Researcher: A methionine sits midway along one helix of this site on PhoU, a bacterial regulator of phosphate transport, and our nanobody lies across it. The target sequence is MTKQIEFGITQAHADLIDEVRATLNMIAVMGMDGTSDHVAHLSKGDLITVLDKAQFRLKQVQDEMTPL

The starting nanobody, numbered sequentially rather than by an antibody scheme, is QVQLQESGGGSVQAGGSLRLSCVASGSLRGVVAMDWYRQAPGKQRELVAGILLFDVASYGDFVKGRFTISRDNAKNTVYLQMDSLKPEDTAVYYCAALKEISGREFYTYWGHGTQVTVSS

Here is the predicted structure of the unmutated complex.
């Protein structure tokens, strides 16, 4: 039984998903090594803000997915 | 792949202000951060400020609230507002873009720099 694609997204949605993924990857990779000035200078509050905004944007994509 | 062009540098008296601009173009997919670095003669390059997705910012310790990074995504432009400038801020300021290349690899693209000179 072939699995069907049930939802579509726009290119803008796909780009947002990728940007969120890449940002989380950067924080994880550079935070683990302690070598990135970016992550070393982010406060706990700034990291929480990134996570909150990321989840909001991903929820927006989920709500806007188009049934195929 | 990524081209960065800085502007807005110049000479100013101590206590003055400047606003730097950096316009990004080219293949911007995968850019996760835009930064300002500076380098004075004989010194190591140091992070001044960086801006992540969703406009979350970080600053070097020496900034102490004097500089503000911001972004206009419609123009692919990042700004550095520099207030309360000191002679110690004299340096070439570089715009940088951090781009994801593959899984755990990132590459930094650099602009050509803009001179900031602060007279006492």
């Amino acid at each position: 039984m072939t699995k069907q694609i049930e939802f579509g997204i726009t290119q803008a949605h796909a780009d947002l998903i990728d940007e969120v993924r890449a940002t989380l990857n950067m924080i994880a990779v550079m935070g683990m090594d302690g070598t990135s000035d970016h992550v070393a200078h982010l406060s706990k509050g700034d990291l929480i803000t990134v996570l909150d905004k990321a989840q909001f944007r991903l929820k927006q994509v989920q709500d806007e997915m188009t049934p195929l | 792949q990524v081209q960065l062009q800085e502007s807005g540098g110049g000479s100013v008296q101590a206590g003055g202000s400047l606003r730097l601009s950096c316009v990004a173009s080219g293949s911007l997919r995968g850019v996760v951060a835009m930064d300002w670095y500076r380098q004075a003669p004989g010194k190591q390059r140091e992070l001044v400020a960086g801006i992540l997705l969703f406009d979350v910012a970080s600053y070097g310790d020496f900034v102490k609230g004097r500089f503000t990074i911001s972004r206009d995504n419609a123009k692919n432009t990042v700004y550095l507002q520099m207030d309360s400038l000191k002679p110690e801020d004299t340096a070439v300021y570089y715009c940088a873009a951090l781009k994801e290349i593959s899984g755990r690899e990132f590459y930094t693209y650099w602009g050509h720099g803009t001179q900031v000179t602060v007279s006492s």

What surrounds that methionine?

Modeller: The structures and effects discussed here all come from prediction, with no experiment behind them. Target M26 meets the binder's V32, L52, L98 and F106. Nearby, CDR1 reaches target D15 and D18, CDR2 extends to the helix running through D46 and R57, and CDR3 covers R21 to M30.

Researcher: What does G30R do in CDR1?

Modeller: Predicted affinity is higher, and this mutant becomes the current lead. Glycine has no steady contact, whereas arginine forms a salt bridge with target D18. That attraction apparently outweighs the nearby positive charge of target R21.

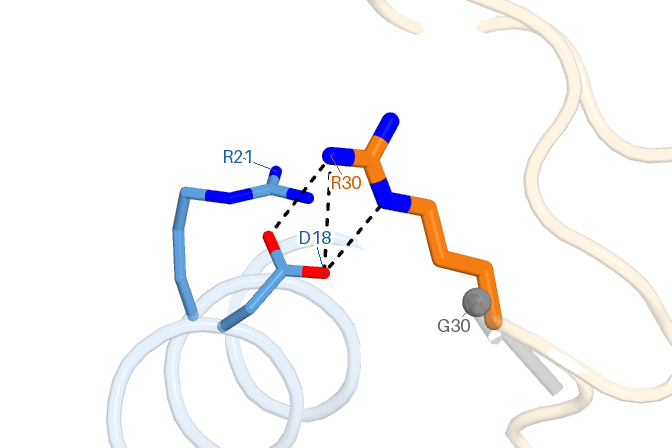
G30R beside target D18 and R21, with the old side chain gray, the new one orange and target residues blue. The close-ups each come from a single predicted structure, whose polar contacts are dashed; the text goes by what most predictions agree on, which may be fewer bonds.

Researcher: What about Y59H with R104L?

Modeller: The modelled interface deteriorates, so the lead stands. In CDR2, position 59 loses a faint contact with target H41. In CDR3, leucine keeps target V29 but lacks arginine's reach to M32. Binder L98 gains target H38. Either mutation could be responsible.

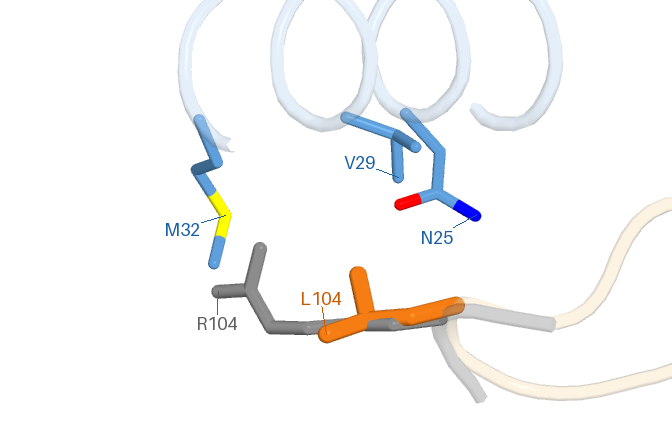
R104L with target N25, V29 and M32.

Researcher: And G103S in CDR3?

Modeller: Predicted affinity is essentially unchanged, and glycine stays. Its backbone hydrogen bond to target N25 disappears and serine makes no steady contact, so that bond seems dispensable.

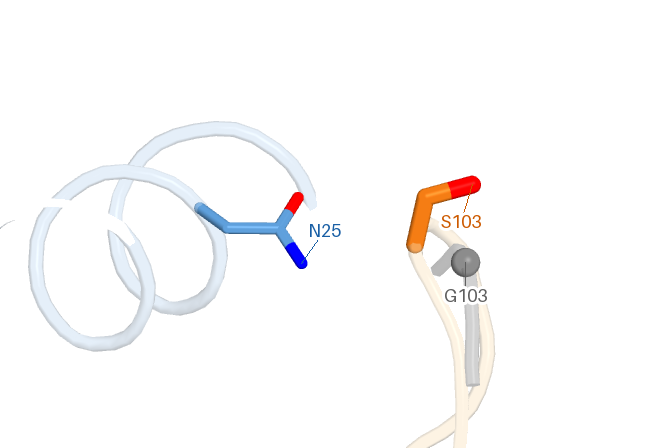
G103S with target N25.

Researcher: How does F54N fare in CDR2?

Modeller: It is expected to be a much weaker binder. Phenylalanine lies against target K53, A54 and R57, while asparagine keeps only K53. Neighbouring binder L53 also loses target V20 and T23. A small polar group probably cannot replace the ring's broad nonpolar surface.

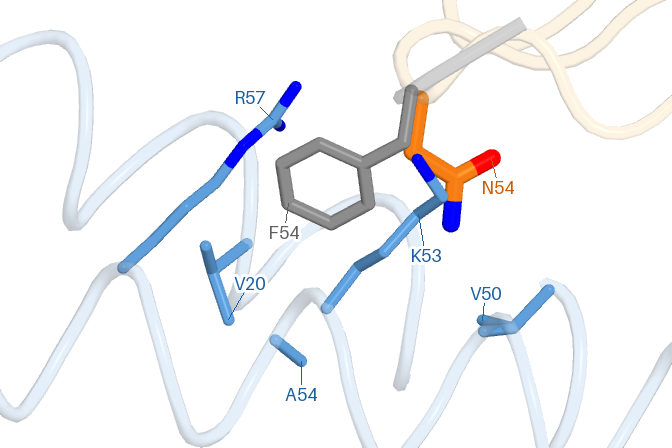
F54N with target V20, V50, K53, A54 and R57.

Researcher: What happens with I51N, also in CDR2?

Modeller: Predicted affinity is lower. Isoleucine only grazes target H38, and asparagine has no steady contact. Binder F54 gains a backbone hydrogen bond to target K53, but binder L53 loses V20 and S58 loses L42. Isoleucine may support the loop from within.

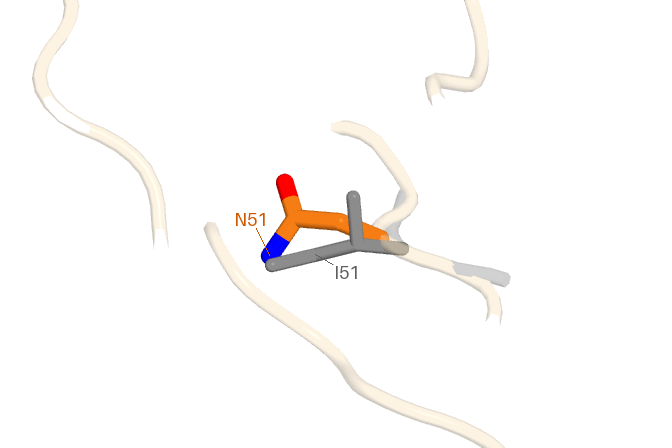
I51N, with no target residue close enough to draw.

Researcher: Suppose G50Y is combined with E100T?

Modeller: The modelled interface deteriorates. In CDR2, tyrosine turns a faint contact with target H38 into packing and a hydrogen bond to its backbone. In CDR3, threonine gives up glutamate's salt bridge to target R21 and hydrogen bond to N25, and hardly reaches A22. Those losses plausibly dominate, though the mutations are not separated.

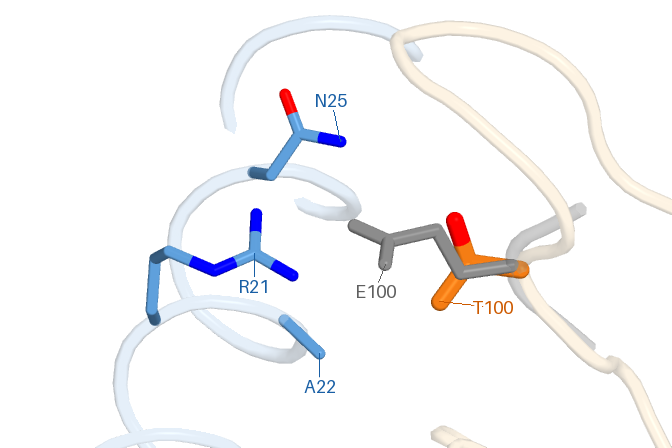
E100T with target R21, A22 and N25.

Researcher: What does G103F give?

Modeller: This mutant is expected to be a weaker binder. Phenylalanine merely brushes target N25, and glycine's hydrogen bond is lost. The backbones of binder S102 and R104 bond to N25 instead, while binder F106 loses target M30. Since serine is tolerated, bulk may be what disturbs the loop.

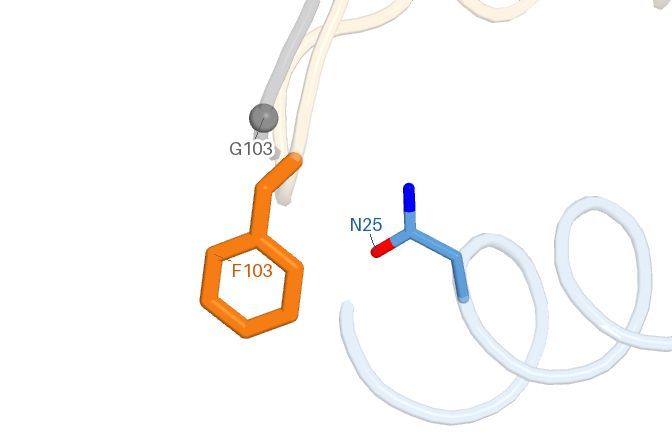
G103F with target N25.

Researcher: And Y59F?

Modeller: Predicted affinity holds about level, and the lead is still G30R alone. Both rings just graze target H41, so the hydroxyl appears to contribute little.

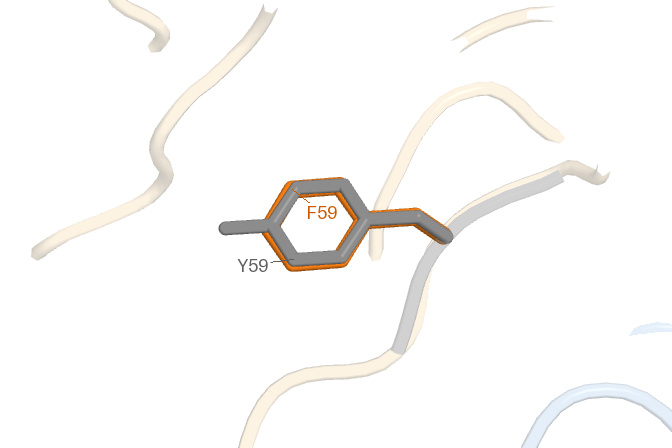
Y59F, with no target residue within drawing range.

Researcher: How about L52N with A57T, both in CDR2?

Modeller: The modelled interface is about as good as before, so neither is kept. Leucine rests against target M26, H38 and L42, whereas asparagine only skims M26, H38 and V50. Position 57 remains marginal. Binder F54 takes over target V20 and T23 from L53 and adds V50, which may offset the lost packing.

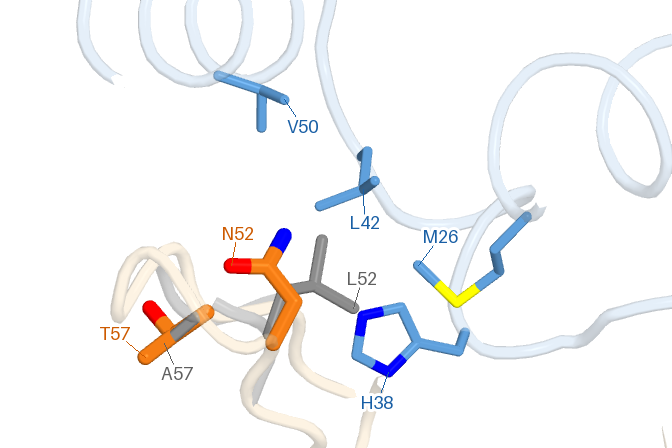
L52N and A57T with target M26, H38, L42 and V50.

Researcher: What is the effect of F54Y?

Modeller: Predicted affinity drops. Tyrosine keeps target K53, A54 and R57 and adds V50, but binder L53 loses V20 and T23. The hydroxyl finds no hydrogen bond to the target and may be awkward in this largely nonpolar spot.

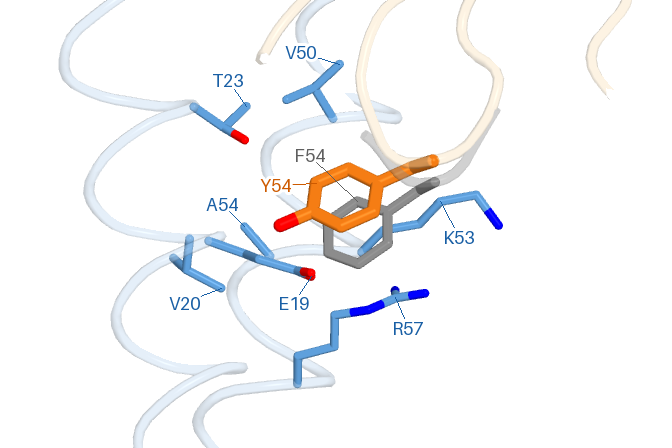
F54Y with target V20, T23, V50, K53, A54 and R57.

Researcher: And F106Y in CDR3?

Modeller: It is expected to be a weaker binder. Phenylalanine covers target N25, M26, V29 and M30. Tyrosine retains both methionines and hydrogen-bonds to N25 and the backbone of A22 and M26, but loses V29. Burying a hydroxyl may cost more than those bonds repay.

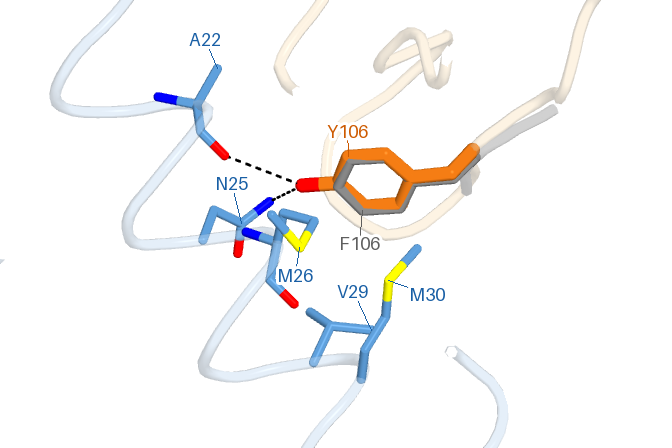
F106Y with target A22, N25, M26, V29 and M30.

Researcher: What does E100D do?

Modeller: Predicted affinity is far lower. Aspartate preserves the salt bridge to target R21 and the contact with A22, but loses the hydrogen bond to N25. Binder L53 also loses target V20 and T23, and S58 loses L42. Being one carbon shorter, aspartate may reach R21 only by shifting the nanobody.

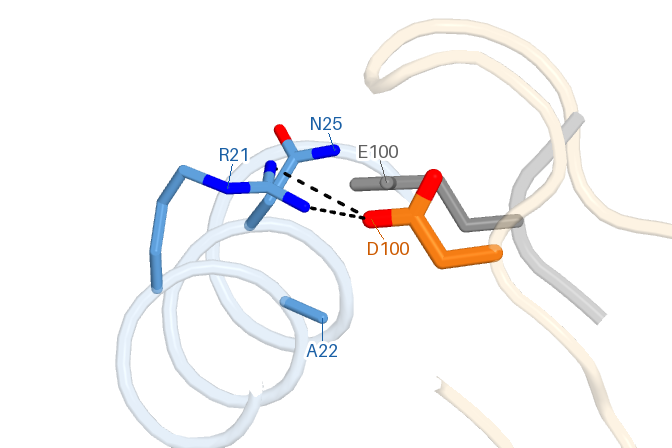
E100D with target R21, A22 and N25.

Researcher: What about L52D?

Modeller: The modelled interface improves, so L52D joins G30R in the current lead. Aspartate trades leucine's contacts with target M26, H38 and L42 for T23, while binder F54 takes V20 and T23 from L53 and gains V50. The asparagine mutant shows the same shift without a gain, so these contacts do not fully explain the result.

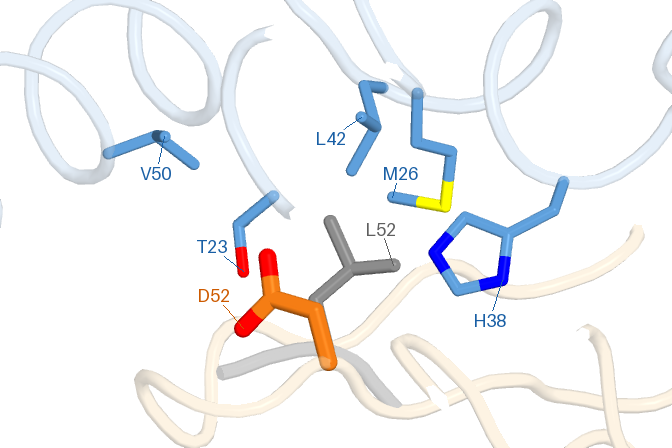
L52D with target T23, M26, H38, L42 and V50.

Researcher: Suppose D52L is paired with F106W?

Modeller: That is expected to be a much weaker binder. Leucine returns to target M26 and L42, and binder F54 loses T23, V50 and a backbone hydrogen bond to K53. Tryptophan keeps target N25 and M26 but loses V29 and M30. Undoing L52D probably costs something, and the larger ring may fit poorly too.

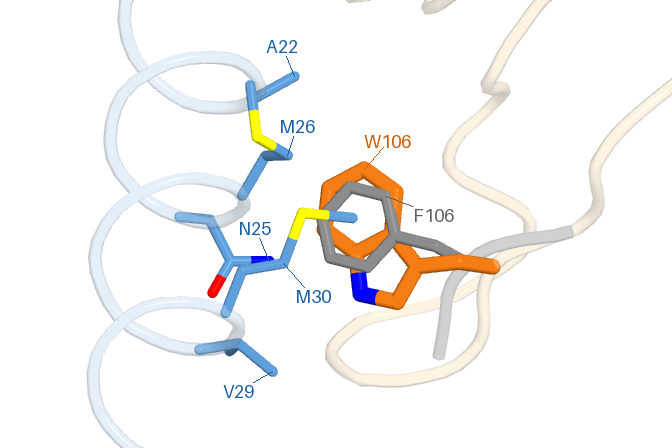
F106W with target A22, N25, M26, V29 and M30.

Researcher: How does F54P compare?

Modeller: Predicted affinity falls sharply. In the current lead, phenylalanine touches target V20, T23, V50, K53, A54 and R57. Proline keeps only K53, including the backbone hydrogen bond, and binder S58 loses target H38. Proline seems too small to bridge the two helices.

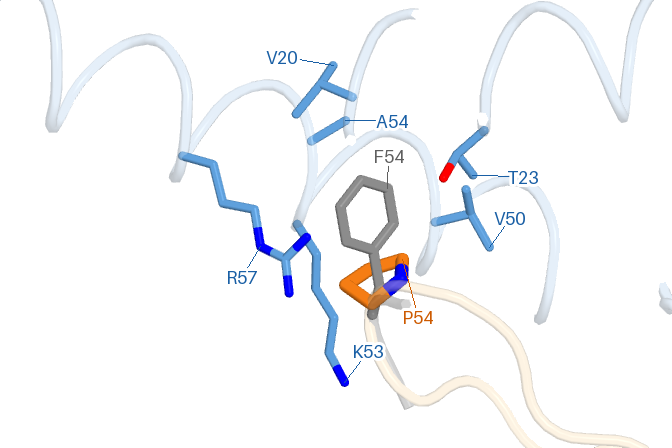
F54P with target V20, T23, V50, K53, A54 and R57.

Researcher: And L53F with L98I?

Modeller: Predicted affinity rises, and both enter the current lead. In CDR2, leucine touches only target E19, whereas phenylalanine also reaches L16 and T23. In CDR3, isoleucine keeps target M26 but loses M30. Binder R30 gains a backbone hydrogen bond with E19 and V32 gains T23, while R29 loses its salt bridge to D15. The ring's wider coverage is a plausible cause, but neither mutation appears alone.

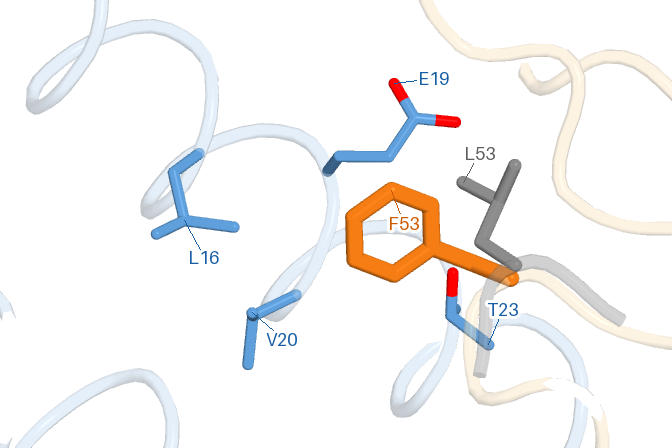
L53F with target L16, E19, V20 and T23.

Researcher: What do R30H and A33G do in CDR1?

Modeller: The modelled interface deteriorates, so neither is kept. Histidine hydrogen-bonds to target D18, but arginine's salt bridge and the backbone bond with E19 are gone. Glycine lacks the methyl that alanine sets against target M26. Both losses could matter.

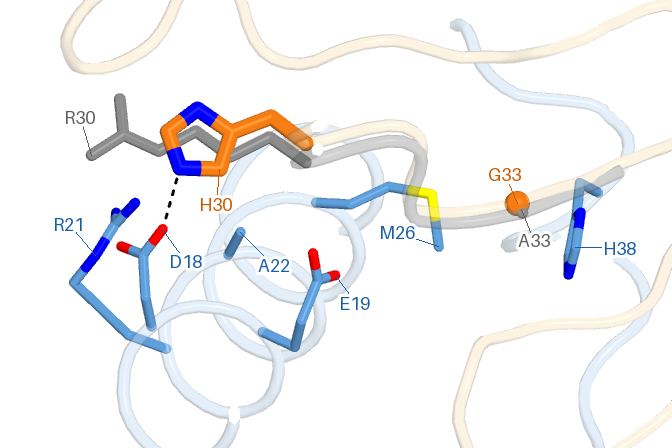
R30H and A33G with target D18, E19, R21, A22, M26 and H38.

Researcher: Which design is best overall?

Modeller: The one carrying G30R, L52D, L53F and L98I. Its modelled interface is confident, and it is expected to be a much stronger binder than the start. Its sequence is QVQLQESGGGSVQAGGSLRLSCVASGSLRRVVAMDWYRQAPGKQRELVAGIDFFDVASYGDFVKGRFTISRDNAKNTVYLQMDSLKPEDTAVYYCAAIKEISGREFYTYWGHGTQVTVSS

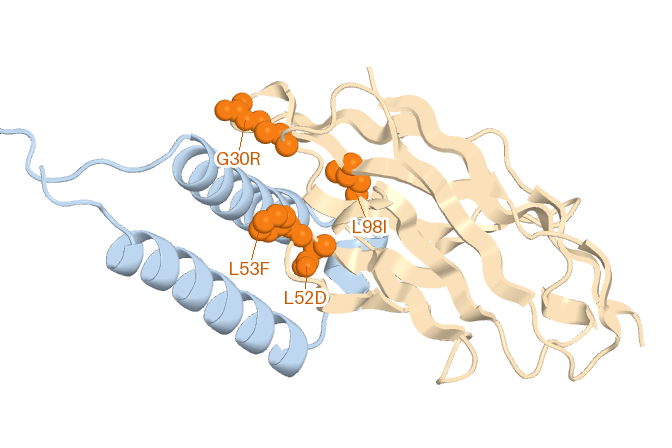
The final complex, with the target pale blue, the binder pale orange and the side chains that differ from the start as orange spheres.

Researcher: What does this target want from a binder?

Modeller: The predictions favor two phenylalanine anchors: binder F54 between the helices bearing target V20 and V50, and F106 over target M26, V29 and M30. Around them, they favor arginine at 30 for target D18, glutamate at 100 to span R21 and N25, and aspartate at 52 beside T23. Phenylalanine at 53 and isoleucine at 98 are favored as a pair. Serine at 103 and phenylalanine at 59 appear neutral. The changes to avoid are a hydroxyl on either anchor, a smaller residue at 54, a shorter one at 100, bulk at 103 and asparagine at 51.